# Reading a minibinder interface, mutation by mutation

Our starting design is a 64-residue minibinder that lies against helices of its target, a type I restriction modification DNA specificity domain-containing protein from Hyphomicrobiales. However plausible they look, the structures and binding effects described here are computed predictions, not measurements.

Target sequence: MGKMLDKQKNTGLPRKYLRNPNIRWFDVDLSDLQEILVEEKDIHKYELRDGDILICEGGEAGRAAIWKGDSRGIIFQKACHRVRVGPNLDARFFVHRLMFDYFNGGLEDYYTGATIKHFTGQDLARYEIPLPPLDEQKRIAAILDKADQLRQKRRQAIALLDSLTQSIFLEMFGDLVQKGKRSSSSLTVADVGRVQLGRQRAPKYQTGKFTRPYVRVANVYEDRIDLSDVLSMDFDDRDFRDYRLQSGDILLNEGQSTELVGRPAMWRNEIPDCCFQNTLVRFQSDTTKLLPEFALAVFLHYFRTGEFSKISSKTSSVAHLGASRFGRMPFPLPPVSEQTDFVKRAKRVREAKAASTLGDAGSLFSSLQHRAFSGQL

Starting design: MTLKELLEEGRKINPPFADMIDMLEQVKDELRKFSRQELRKLFKLVVGEDDDEIIDAYVDAVKS

In a binder loop, P16 and F17 rest against target L150, and the P16 backbone hydrogen-bonds to target R154. Along the binder's second helix, D19 forms a salt bridge with target R154, E30 with target R345 and R348, and K33 with target E171. Binder M20, M23 and V27 supply nonpolar contacts between these charges. Further on, binder F34 in a loop and L42 and L45 in the third helix lie along the target between K153 and L164.

Each mutant is made from, and compared with, the best design so far, which we call the working design.

## Q26L

Binder Q26, in the second helix, only grazes target R348 and A352. Does changing it to leucine raise binding?

Prediction: It doesn't; it lowers computed binding sharply.

The mutant cannot be placed reliably on the target, so we have no new contacts to interpret. Leucine's branched shape may fit poorly here, but that is conjecture. We keep the starting design.

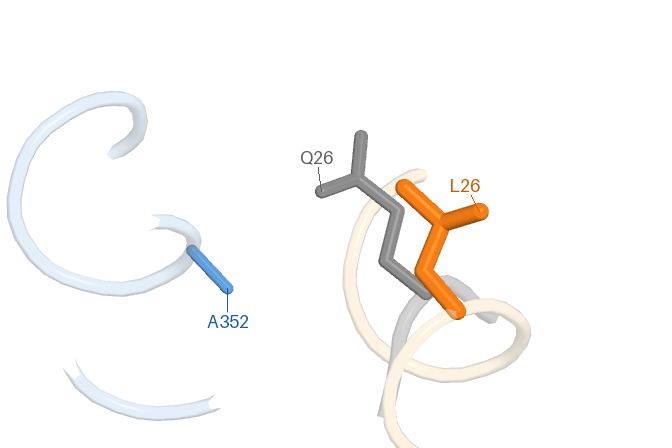
Q26L laid onto the earlier design's pose, with the old side chain in gray, the new one in orange and target A352 in blue. These views use one predicted model apiece and draw its polar contacts as dashes; the text counts only contacts that most of the models share.

## E38K

Binder E38, in the third helix, brushes target S163 and S167. Can you tell me whether lysine there is better, worse or the same for binding?

Prediction: Better, as modelled.

K38 leans against target L160, while binder V27 loses its contact with target R348. The gain may owe more to removing an acid from the edge of the interface than to anything particular about lysine. E38K enters the working design.

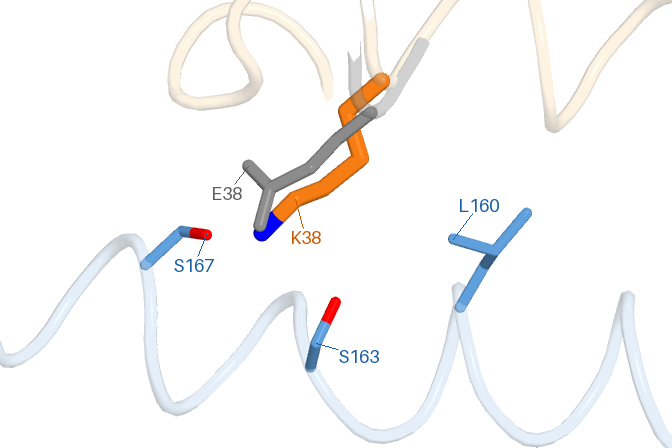
E38K beside target L160, S163 and S167.

## M23E

Binder M23, in the second helix, now lies against target L161, A352 and K353. What happens to binding if we go with glutamate?

Prediction: Binding is expected to get much weaker.

No dependable bound arrangement emerges. A likely reason is that a carboxylate pays heavily to shed its water beside leucine and alanine, and the nearby target lysine does not compensate. Methionine stays.

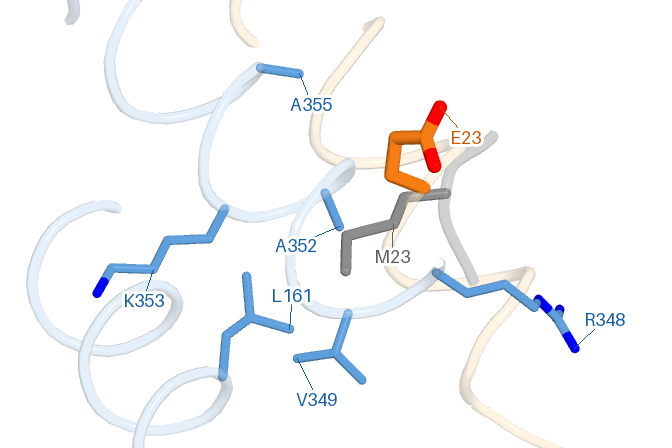
M23E among target L161, V349, A352 and K353.

## M23I

Take the same methionine, with its contacts to target L161, A352 and K353. Would isoleucine make the binder hold the target any differently?

Prediction: Yes, it is predicted to bind far more strongly.

I23 keeps those neighbors and adds S356 and L358 in a target loop. Perhaps a shorter, uncharged side chain settles here more easily than methionine; the added contacts need not be the cause. We carry M23I forward with E38K.

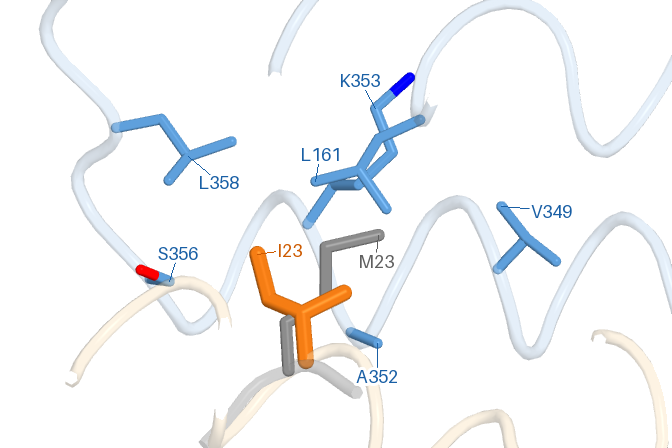
M23I with target L161, A352, K353, S356 and L358.

## K33F

Binder K33, at the end of the second helix, touches target I168 and E171 in the working design. Suppose we put phenylalanine there. Is it worth it?

Prediction: Probably, yes. A gain in binding is predicted.

F33 retains both partners and also reaches target R345. The ring plausibly offers a broader surface to the isoleucine and to the hydrocarbon stems of the charged residues. Remember that even a charged side chain has nonpolar parts. K33F joins the working design.

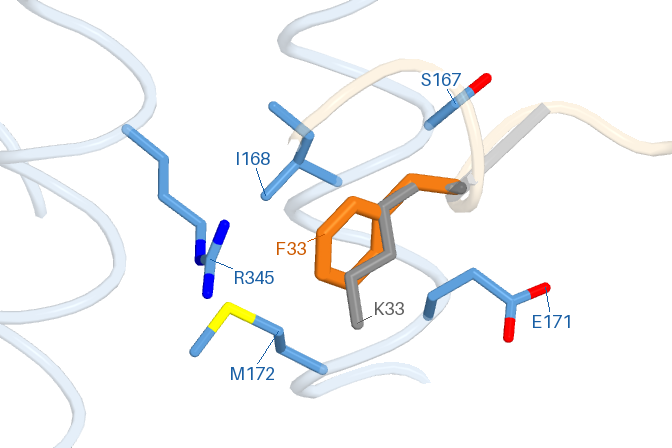
K33F near target I168, E171, M172 and R345.

## F34Y

Next door, binder F34 sits in a loop against target S163, L164 and S167. How should a tyrosine mutant rank against the working design?

Prediction: Level with it in computed binding.

Y34 hydrogen-bonds to the backbone of target L160 and keeps L164, but gives up the serines. A new hydrogen bond generally replaces one to water, so the exchange may simply break even. We retain F34.

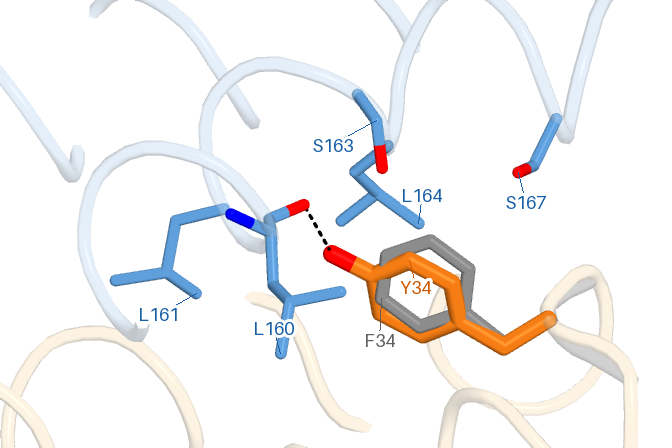
F34Y alongside target L160, S163, L164 and S167.

## K41M

Binder K41, in the third helix, rests on target L160. Would you say that methionine raises binding?

Prediction: It doesn't; modelled binding is flat.

M41 meets the same leucine, while binder I23 loses touch with target L161. Lysine's carbon chain probably already provides what methionine offers here. The working design keeps K41.

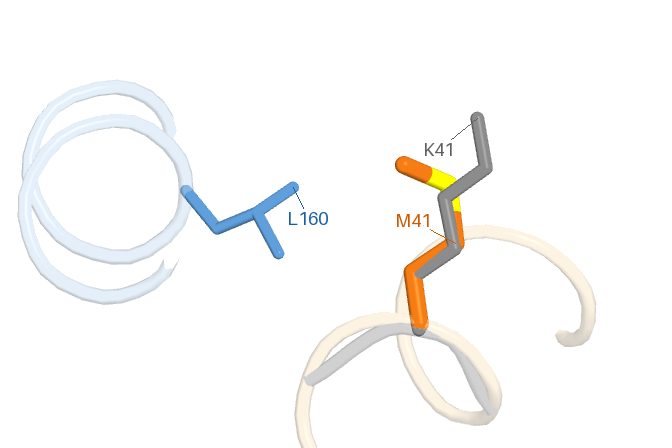
K41M next to target L160.

## F17I

Binder F17 extends from its loop to target L150, K153 and R154. Is the isoleucine mutant better, worse or the same as the working design?

Prediction: Far worse in predicted binding.

I17 makes no lasting contact with the target. The backbone hydrogen bond from binder P16 to target R154 disappears, and binder M20 and I23 lose target L358 and L161, respectively. Binder F34 picks up target L161, and binder L42 picks up target A157, apparently without making up the loss. We can infer that the ring's reach and shape help seat the loop in a way that hydrophobicity alone cannot. F17 stays.

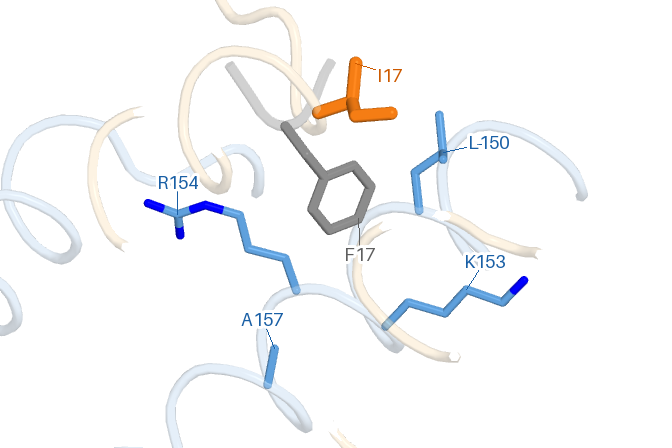
F17I facing target L150, K153, R154 and A157.

## Q26M

Back in the second helix, binder Q26 now sits against target A352. What happens if we choose methionine?

Prediction: Nothing really; expected binding is roughly unchanged.

M26 touches the same alanine. Glutamine and methionine are both long and flexible, so the earlier trouble with leucine may reflect shape more than lost polarity. Be careful, though, because leucine was tried in a different working design. We keep Q26.

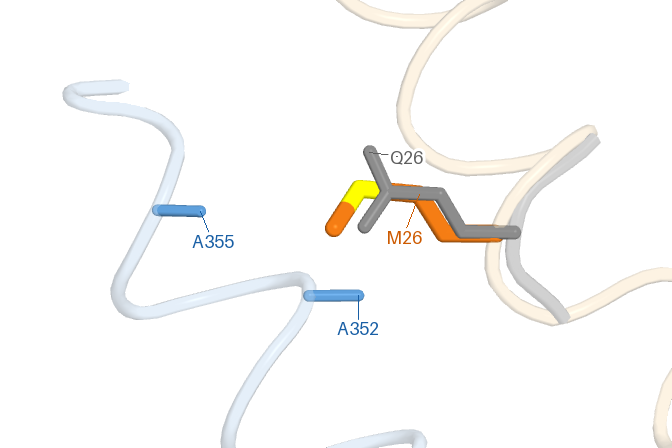
Q26M beside target A352 and A355.

## K38N

In the current working design, binder K38 hydrogen-bonds to target S163. Would asparagine leave binding any different?

Prediction: No, essentially no difference is computed.

N38 lies against target L160 and lacks that hydrogen bond. This suggests that the bond and the positive charge are both dispensable, which fits the idea that E38K helps by removing glutamate. K38 remains.

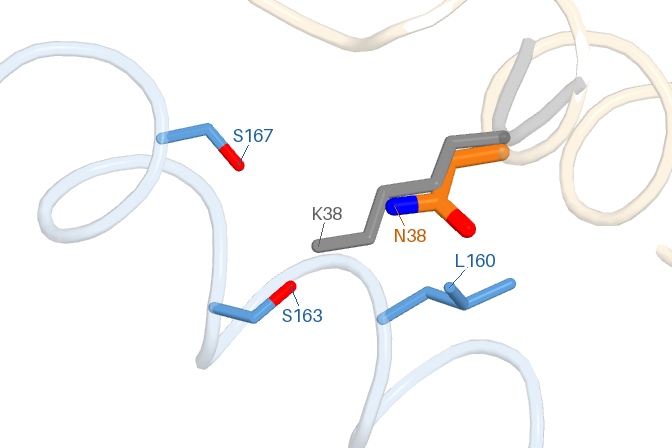
K38N with target L160, S163 and S167.

## D29P

Binder D29, in the second helix, makes only glancing contact with target R345. Think about proline here. Is it worth making the change?

Prediction: Not for binding; no change is expected.

P29 skims target R345 and R348. Proline lacks a backbone amide hydrogen and often disturbs helices, and these marginal contacts do not explain why it is tolerated. We leave D29 in place.

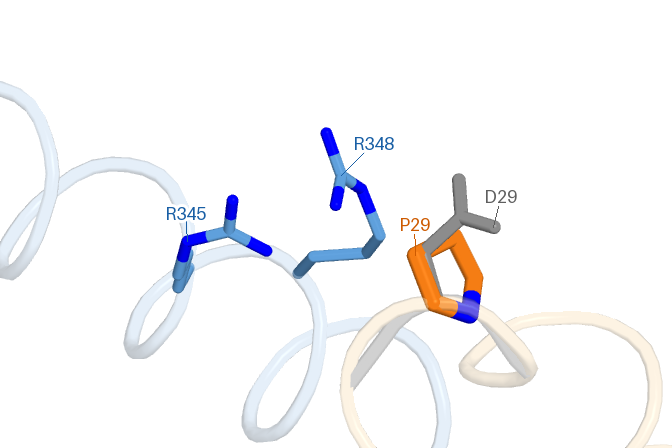
D29P near target R345 and R348.

## V27Y

Binder V27, also in the second helix, nestles among target L164, R348 and V349. Where should we rank a mutant with the much larger tyrosine?

Prediction: Alongside the working design in modelled binding.

Y27 keeps target L164 and V349, drops R348, and reaches L161 and A352. Those last two are exactly the partners that binder I23 loses. Tyrosine seems to take over its neighbor's surface for no net benefit, and V27 stays.

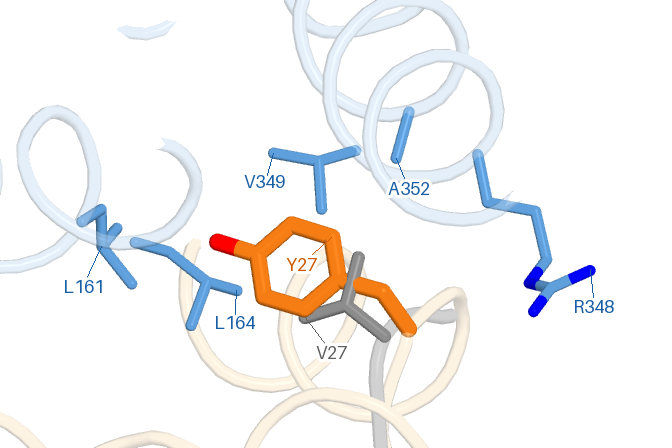
V27Y among target L161, L164, R348, V349 and A352.

## I23Q

Binder I23 contacts target L161, A352, S356 and L358. Does glutamine in its place raise binding?

Prediction: It doesn't; predicted binding holds about steady.

Q23 touches target A352 and A355, and binder M20 trades target L358 for S356. Binder P16 loses its hydrogen bond to target R154, and binder F17 loses target L150. The contacts do not explain why this costs so little. Still, position 23 evidently need not be strictly hydrophobic, and the contrast with glutamate, tried in an earlier working design, points to charge as the hazard. We keep I23.

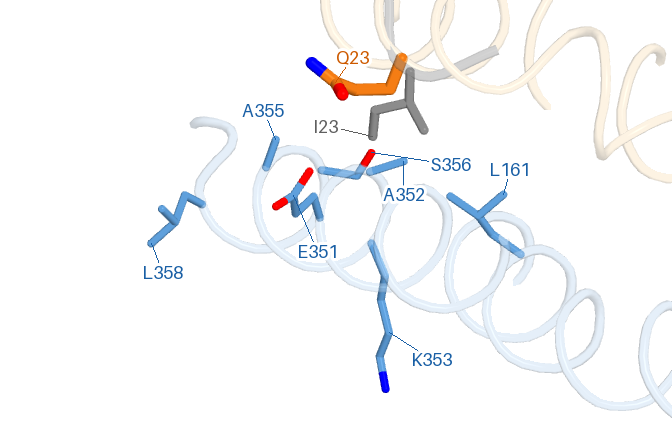
I23Q surrounded by target L161, A352, A355, S356 and L358.

## K38S

Return to binder K38 and its hydrogen bond to target S163. Can you tell whether a small serine is better, worse or the same?

Prediction: About the same in computed binding.

S38 hardly reaches target L160. Since lysine, asparagine and serine rank alike despite their different contacts, the simplest inference is that the absence of glutamate is what matters. The working design is unchanged.

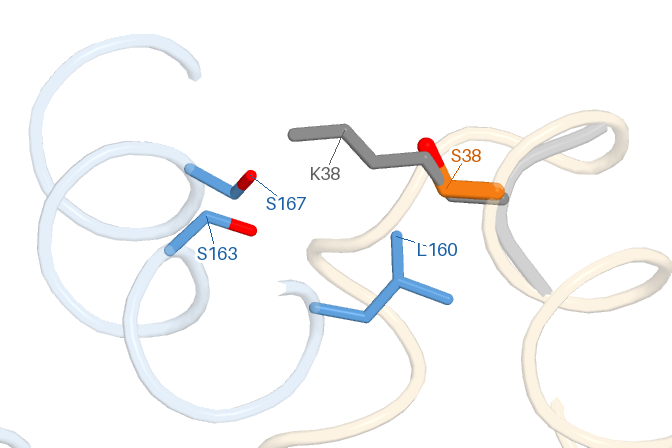
K38S beside target L160, S163 and S167.

## L45V

Binder L45, in the third helix, lies across target K153, Q156 and A157. What happens to binding if we shorten it to valine?

Prediction: Very little; it is expected to stay about where it is.

V45 holds on to target K153 and A157 but no longer reaches Q156, so that contact probably contributes little. We retain L45.

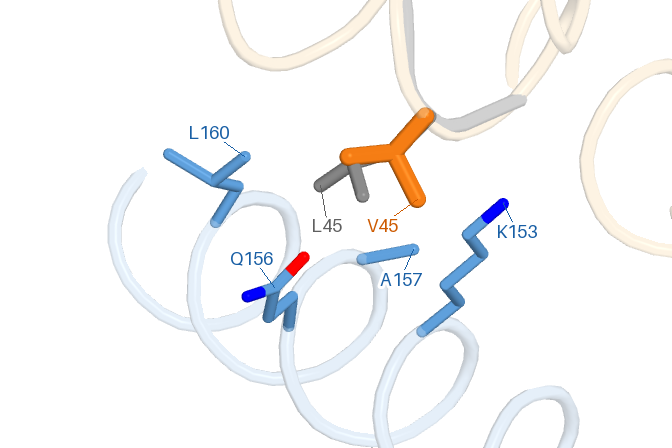
L45V with target K153, Q156, A157 and L160.

## F17D

Binder F17 touches target L150 and the positively charged K153 and R154. Would aspartate make the binder engage the target any differently?

Prediction: Yes, it is predicted to bind far more weakly.

D17 forms a salt bridge with target R154, but the ring's packing is gone. So are the hydrogen bond from binder P16 to that arginine and the contacts of binder M20 with target I158 and L358, although binder L42 gains target A157. As with isoleucine, losing the ring seems to unsettle the loop, and a complementary charge does not replace it. We keep F17.

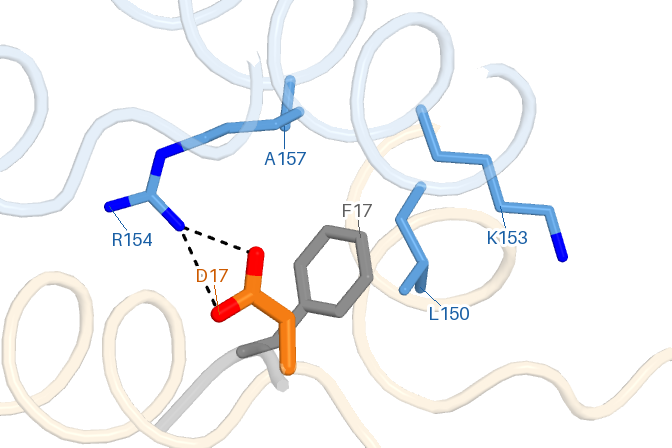
F17D facing target L150, K153, R154 and A157.

## The resulting design and what the target asks of it

The best design overall carries M23I, K33F and E38K. It ranks far above the start in predicted binding, and its interface is modelled with confidence.

Final design: MTLKELLEEGRKINPPFADMIDILEQVKDELRFFSRQKLRKLFKLVVGEDDDEIIDAYVDAVKS

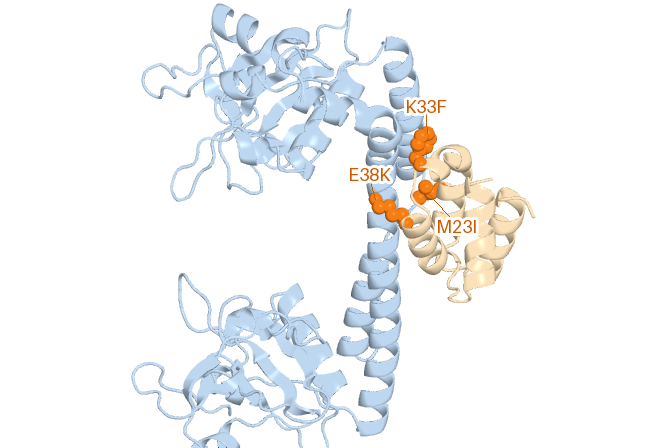
The whole final complex, with the target in pale blue, the binder in pale orange and the side chains changed by M23I, K33F and E38K as orange spheres.

The predictions favor a largely nonpolar binder face laid along the target's helices. At one end, they favor phenylalanine at binder position 17, against target L150, K153 and R154. In the middle, they favor isoleucine over methionine at binder position 23, near target L161 and A352, with neutral glutamine doing about as well as isoleucine. At the other end, they favor phenylalanine over lysine at binder position 33, against target I168, E171 and R345.

Binder D19 and E30 provide salt bridges to target arginines, and binder P16, M20 and L42 add packing, though no mutant tests these directly. Elsewhere the binder has some predicted freedom: glutamine or methionine at 26, valine or tyrosine at 27, aspartate or proline at 29, phenylalanine or tyrosine at 34, lysine, asparagine or serine at 38, lysine or methionine at 41, and leucine or valine at 45.

What should a binder avoid? The predictions argue against trading the ring at 17 for isoleucine or aspartate, against glutamate at 23 or 38, and, at least in the starting design, against leucine at 26. They favor side chains that fit the local surface, and a nearby positive charge on the target is not reason enough to add an acid.